Target, gamma-glutamylcyclotransferase from Rubripirellula tenax: MHPRRMRARVTGVVPVDIGFVSGRRLAFHKRGIDGSGKADATVTGNPNDRVWGVIYSLPEHQKEILDGYESVGVGYDCENAMVQTQRNSIRASIYTARFEAIQADLSPYSWYLAFVLLGAIANRLPAEYLQSLRRINASIDQDRERHVQNMLLAET

Starting binder, a nanobody (VHH): QVQLVESGGGLVQPGGSLRLSCAASGFTVSDTYMSWVRQAPGEGFEWVSSIFRIGETLDGDSAKGRFTTSRDDAKNTLYLQMSNLQPEDTGVYYCATGVRLSRGLEYDSWGQGTQVTVSS

Predicted structure:
């Protein structure tokens, strides 16, 4: 999650490290309210597949608030995963798409992909992972106001 | 006042190349994102590419591997270098950017477009 989006939803959040989960690949097949595809760390079973991200620390009551924003039980579930950092393995919570919310042939809006890519750059995720993000197909949001607002926000 | 003026379009044969320019005034091209968007006859708008303040680019499906987006901060101009053009690339090409006004109002600003026609 882009740091700006995280701070808009919860307080006391601190980025503490970066890392990856194995056996999963980033996909944009979770159905969004706006008709676009949203991110999921989908299970592949291939140990060479990785989803990189930022590990945050936040107070437990703020986690409950974040669960509400992520619509836990409707579009996403919260589950524990082993995250590999440079130094060690950490057990952390991740949000993953519910099976009922997955839809084939979705594309993210370009502004959503901008949040993902610019956030990955700001947190210095690996260059090879950044290249994989650049290959993701996206479409333009026909809601011009939503598009402009989010493109501008992604650059902050 | 923000203005965007596209140029460089024209008629080209399949496999040919063109470079489009978007001269900007009323803002500095490196202070916000800029995008190329196109519209084929009878179609909706298709995103071609964007370039962000930090210089990073993000390409739409049609641009990957064939088009390159860049900007020249000294000339305050955005460019689209198109190569290996095909008939399905025919359309009007616009540059666009987001504008933040005082009091937090945001809107997009588009140029009038430049026609690209790919025909044998």
């Amino acid at each position: 999650m882009h740091p700006r989006r995280m701070r808009a939803r919860v307080t006391g959040v601190v980025p503490v490290d970066i890392g990856f989960v194995s056996g999963r690949r980033l996909a944009f097949h979770k159905r969004g309210i706006d008709g676009s595809g949203k991110a999921d760390a989908t299970v592949t079973g291939n140990p060479n597949d990785r989803v990189w991200g930022v590990i945050y620390s936040l107070p437990e009551h703020q986690k409950e608030i974040l669960d509400g924003y992520e619509s836990v039980g409707v579009g996403y579930d919260c589950e524990n995963a082993m995250v590999q950092t440079q130094r060690n393995s950490i057990r952390a919570s991740i949000y993953t798409a519910r099976f009922e919310a997955i839809q084939a042939d979705l594309s993210p809006y370009s502004w959503y992909l901008a949040f993902v890519l610019l956030g990955a750059i700001a947190n210095r995720l690996p260059a090879e992972y950044l290249q994989s993000l650049r290959r993701i197909n996206a479409s333009i949001d026909q809601d011009r106001e939503r598009h402009v607002q989010n493109m501008l926000l992604a650059e902050t | 006042q923000v203005q965007l003026v596209e140029s460089g379009g024209g008629l080209v044969q399949p496999g040919g190349s063109l470079r489009l320019s978007c001269a900007a005034s009323g803002f500095t091209v490196s202070d916000t994102y800029m995008s190329w968007v196109r519209q084929a006859p009878g179609e909706g708008f298709e995103w071609v590419s964007s370039i962000f303040r930090i210089g990073e680019t993000l390409d739409g499906d049609s641009a990957k591997g064939r088009f390159t987006t860049s900007r020249d901060d000294a000339k305050n101009t955005l460019y689209l270098q198109m190569s290996n053009l095909q008939p399905e690339d025919t359309g009007v090409y616009y540059c666009a950017t987001g504008v933040r006004l005082s009091r937090g109002l945001e809107y997009d600003s588009w140029g009038q477009g430049t026609q690209v026609t790919v025909s044998s």

The site is a largely helical face of the target. Its nonpolar side chains include L113, A114, L117, L118, I121, V148, M151 and L152, alongside the charged R134, R144 and E155 and a loop bearing N137 and I140. The nanobody meets it with all three CDRs and part of the framework. Residues are numbered sequentially along each chain, not by an antibody scheme.

Every structure and binding outcome here is computed, and none is measured. Each step mutates the binder and is compared with the incumbent, the best design up to that point.

## Step 1: Y33L

Y33, in CDR1, rests against the target's M151 and L152, and its backbone hydrogen-bonds to E155. With Y33L, computed binding goes down sharply, and the complex cannot be modelled reliably. Leucine is hydrophobic but shorter and branched, so it probably cannot replace the broad face of the ring.

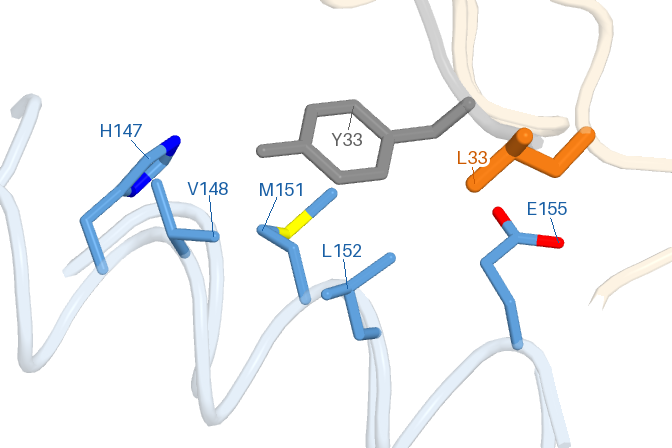
Y33L beside the target's M151, L152 and E155, with the old side chain gray, the new one orange and target residues blue. Here and below, any dashes link polar atoms that lie close in one sampled model; only those that persist from model to model count as bonds in the text.

## Step 2: R53H and L58V

Both mutations lie in CDR2. R53 holds the target's E155 through a salt bridge and hydrogen bonds, while L58 leans on the target's L113. The variant is predicted to bind far more weakly and has no dependable placement. Histidine lacks arginine's reach and steady charge, and valine is shorter than leucine. Either change could be responsible.

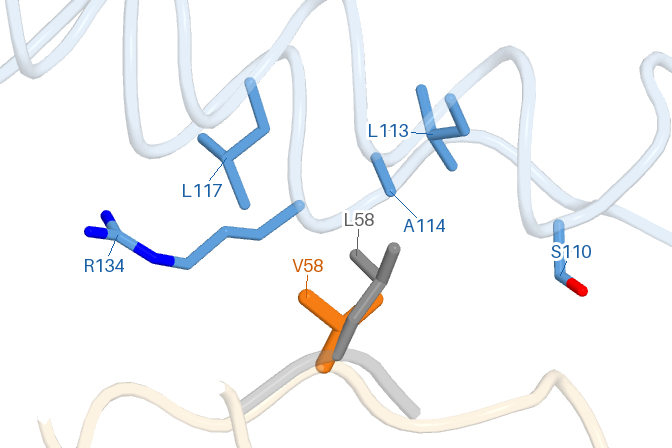
L58V, laid onto the earlier design's pose, near the target's L113, A114 and L117.

## Step 3: F52Y and G98A

F52, in CDR2, sits among the target's A114, L118, M151 and E155, and G98, in CDR3, grazes V148 and L152. Together the mutations are predicted to be strongly deleterious, leaving the binding mode uncertain. A hydroxyl may fit badly in the mostly nonpolar surroundings of F52, or a methyl at 98 may crowd the interface or strain the loop.

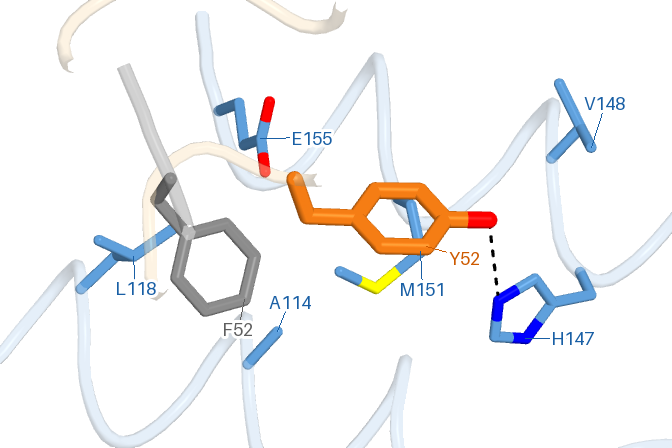
F52Y among the target's A114, L118, M151 and E155.

## Step 4: T32K

T32, in CDR1, makes only glancing contact with the target's L152 and E155. T32K gives a much poorer predicted binder, with no trustworthy docked structure. Although lysine could in principle pair with E155, its length or charge seems unsuited to this position.

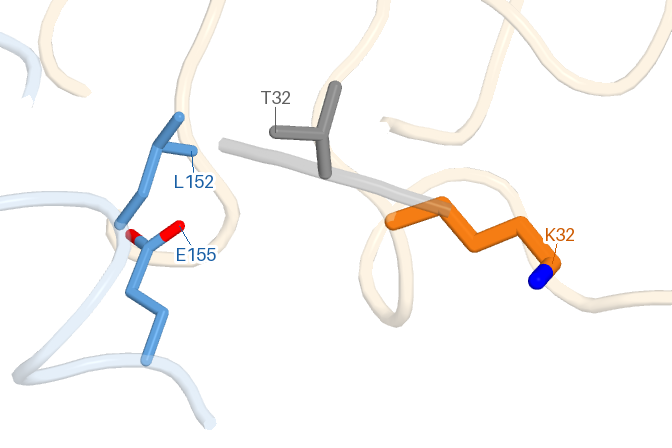
T32K near the target's L152 and E155.

## Step 5: Y33F and L58A

Y33F removes the hydroxyl from the ring lying on the target's M151 and L152, and L58A trims the side chain touching L113. Computed binding falls steeply, and no clear arrangement emerges. Losing most of the leucine is the larger chemical change and a plausible cause, but the two effects cannot be separated.

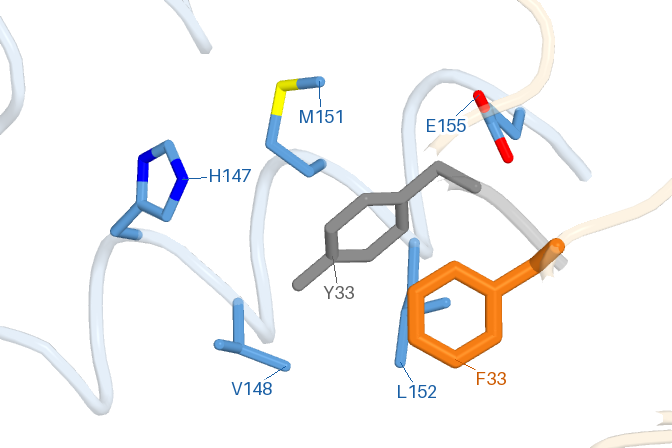
Y33F beside the target's M151, L152 and E155.

## Step 6: Y33A and S102R

Y33A strips away the ring that covers the target's M151 and L152. S102R changes a CDR3 residue with no lasting target contact. The pair is predicted to be very harmful, and the binder's position becomes uncertain. Loss of the ring would fit step 1, though the new arginine may contribute.

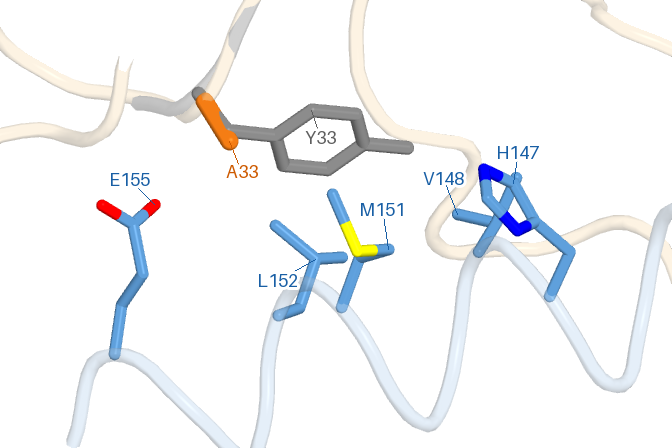
Y33A, laid onto the earlier design's pose, near the target's M151, L152 and E155.

## Step 7: E56V and D108A

E56, in CDR2, touches the target's I121 and forms a salt bridge with R134. D108, in CDR3, lies against V148 and R144 and forms a salt bridge with the latter. The double mutant is predicted to bind more tightly and becomes the incumbent, so both mutations carry forward.

V56 keeps the I121 contact, while A108 only brushes V148. The binder's T57 now hydrogen-bonds to R134 through both backbone and side chain, and its L58 reaches A114. Valine may suit the nonpolar I121 better and leave R134 free for T57. Both salt bridges are gone, and exposed ones often yield little because their charges are already well hydrated. Neither mutation can be credited alone.

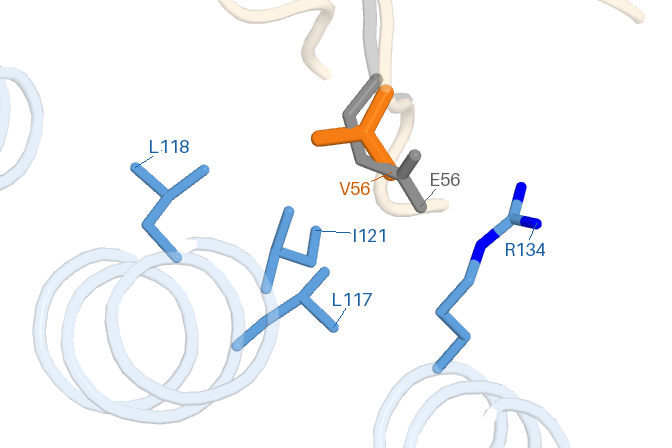
E56V near the target's L117, L118, I121 and R134.

## Step 8: T32I and I54L

T32 sits at the fringe of the target's L152 and E155, and I54, in CDR2, nestles against L118 and I121. Computed binding drops a long way, and the model finds no convincing fit. Isoleucine may be too large at 32, or leucine's different branching may spoil the packing at 54.

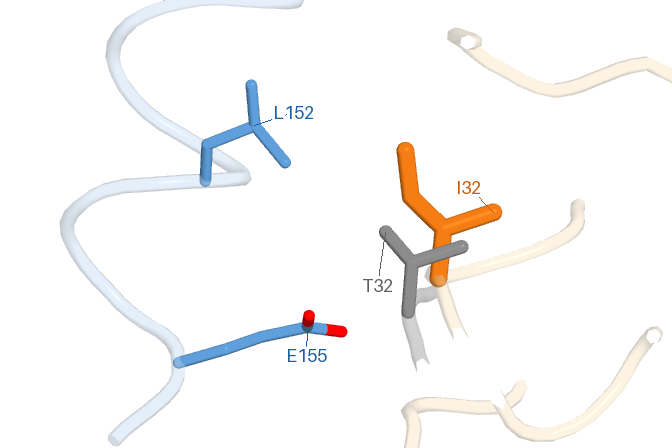
T32I near the target's L152 and E155.

## Step 9: T32V

T32V swaps a hydroxyl for a methyl in the residue that skims the target's L152 and E155. It is predicted to be neutral, and the incumbent keeps T32. Valine makes the same light contacts. Its near match to threonine in shape, set against the results with lysine and isoleucine, suggests that size matters more here than polarity, although isoleucine was not tested alone.

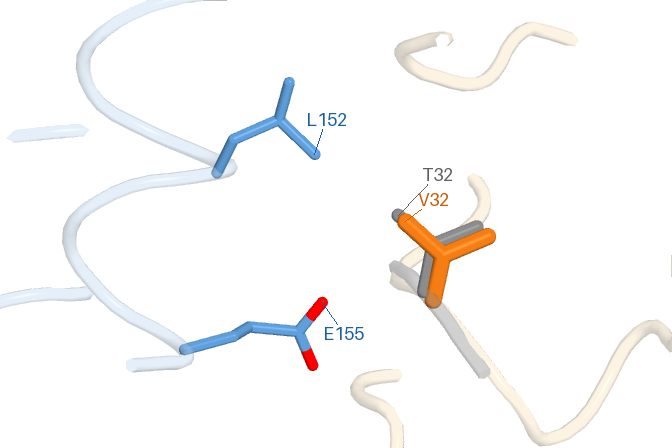
T32V near the target's L152 and E155.

## Step 10: R100V

R100, in CDR3, has only marginal contact with the target's L152 in the incumbent. R100V is predicted to bind much more weakly. Valine makes no persistent target contact, but so small a loss does not explain the result. Arginine may help shape the loop or supply useful charge.

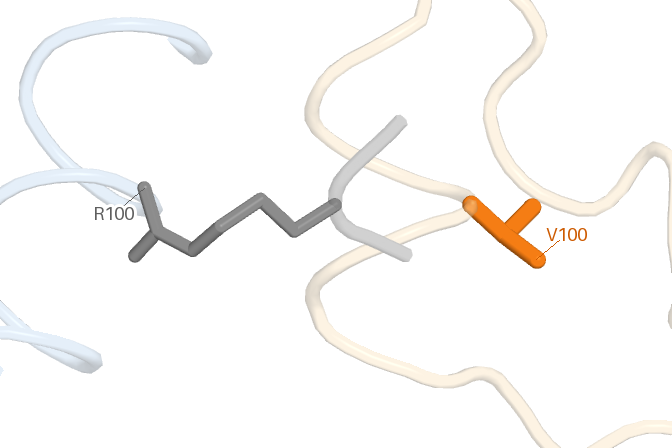
R100V, with the old binder laid onto the new pose and no target residue close enough to be drawn.

## Step 11: L105T

L105 is a CDR3 residue that makes no regular contact with the target. With L105T, computed binding goes up, and this variant takes over as the incumbent. Threonine stays clear of the target too, so contacts offer no explanation. A smaller, more polar side chain may favor a suitable loop conformation.

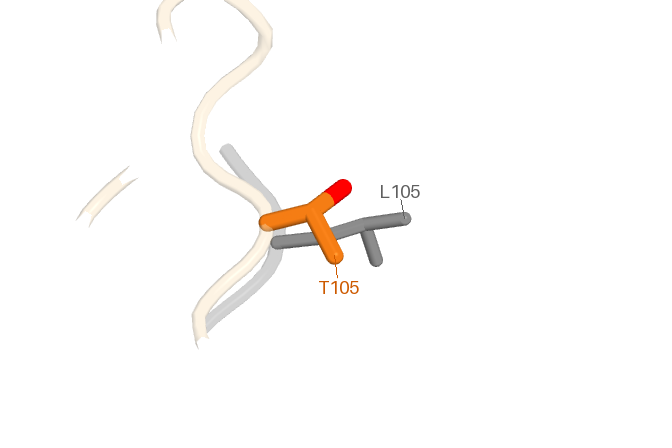
L105T, with no target residue close enough to be drawn.

## Step 12: Y33L

Y33L is tried on the current incumbent, where tyrosine still lies on the target's M151 and L152 and its backbone bonds to E155. The result is a far poorer predicted binder that cannot be placed with confidence. The agreement with step 1 suggests that leucine's shape is inadequate in either background.

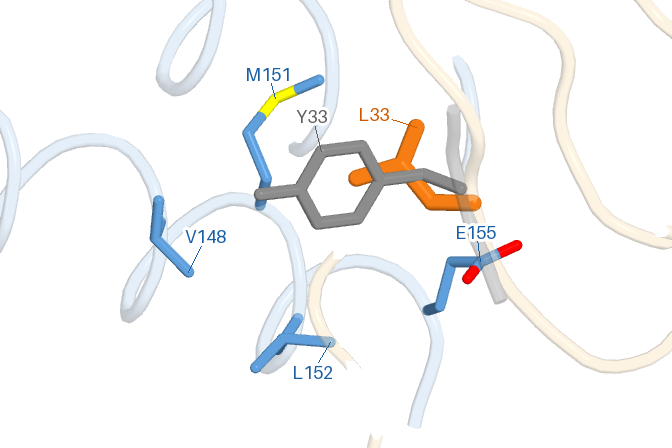
Y33L beside the target's V148, M151, L152 and E155.

## Step 13: E106P

E106, in CDR3, rests on the target's L152. E106P is predicted to be harmless but brings no clear gain, so the incumbent stands. Proline touches Q149 as well as L152, and the binder's T105 now meets Q149 and hydrogen-bonds to the target's E145. The charge at 106 appears dispensable, and the added contacts may merely offset a cost of constraining the loop.

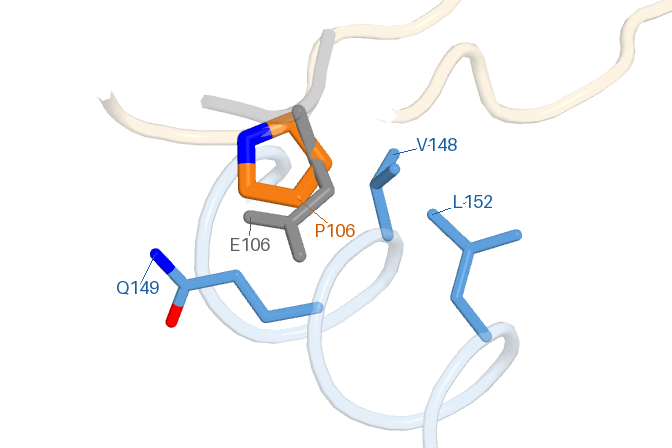
E106P near the target's V148, Q149 and L152.

## Step 14: Y33R and E106T

Y33R puts a charged side chain in place of the ring on the target's M151 and L152, and E106T shortens another residue touching L152. The combination is predicted to be severely deleterious, with no reliable model of the complex. Since 106 tolerates proline and 33 does not tolerate leucine, arginine on this nonpolar patch is the likelier cause, though it is not isolated.

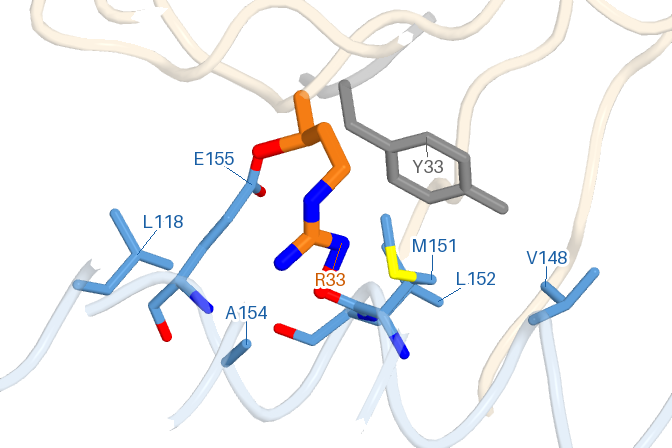
Y33R near the target's M151, L152 and E155.

## Step 15: Y33F and T57W

Y33F alters the ring against the target's M151 and L152, while T57W replaces the CDR2 residue that hydrogen-bonds to R134. The variant is predicted to bind more weakly, and the incumbent is kept.

F33 preserves tyrosine's contacts, including the backbone bond to E155. W57 lies against R134 and keeps its backbone bond, but the side-chain hydrogen bond is lost. Elsewhere, the binder's F45 parts from R144, and R100 and E106 part from L152. An aromatic ring thus seems able to maintain the local packing at 33, while the decline could stem from the missing tyrosine hydroxyl, the changes at 57, or both.

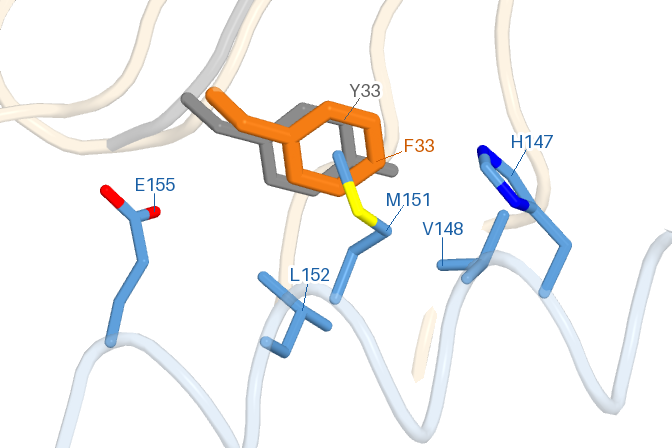
Y33F beside the target's V148, M151, L152 and E155.

## The final design

The best design is the incumbent from step 11, carrying E56V, L105T and D108A. It is predicted to bind far more tightly than the start, with moderate confidence in the modelled interface.

Final sequence: QVQLVESGGGLVQPGGSLRLSCAASGFTVSDTYMSWVRQAPGEGFEWVSSIFRIGVTLDGDSAKGRFTTSRDDAKNTLYLQMSNLQPEDTGVYYCATGVRLSRGTEYASWGQGTQVTVSS

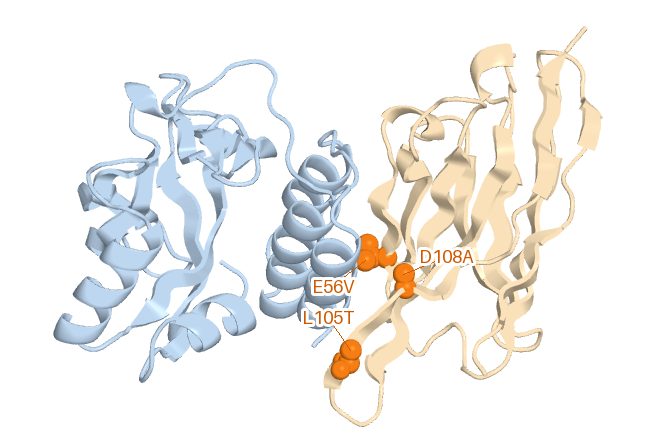
The whole final complex, with the target pale blue, the binder pale orange and the side chains that differ from the start as orange spheres.

## What this target wants

The predictions favor a binder that covers the target's nonpolar helical surface with closely fitting side chains. Position 33 appears to need an aromatic ring over M151 and L152, preferably tyrosine. In CDR2, F52, I54, V56 and L58 cover the patch from L113 to I121, while R53 hydrogen-bonds to E155 and T57 to R134. Variants altering 52, 53, 54, 57 or 58 all lose computed binding, but each carries another mutation, so the case for any one residue is provisional. The framework's F45, W47, D61 and K64 also contact the target and remain untested.

The predictions also favor valine at 56 together with alanine at 108 over the original acidic residues, and threonine over leucine at 105. Position 32 accepts threonine or valine, and 106 accepts glutamate or proline. They argue against non-aromatic residues at 33, lysine or probably other large side chains at 32, and trading R100 for valine, however peripheral that arginine looks.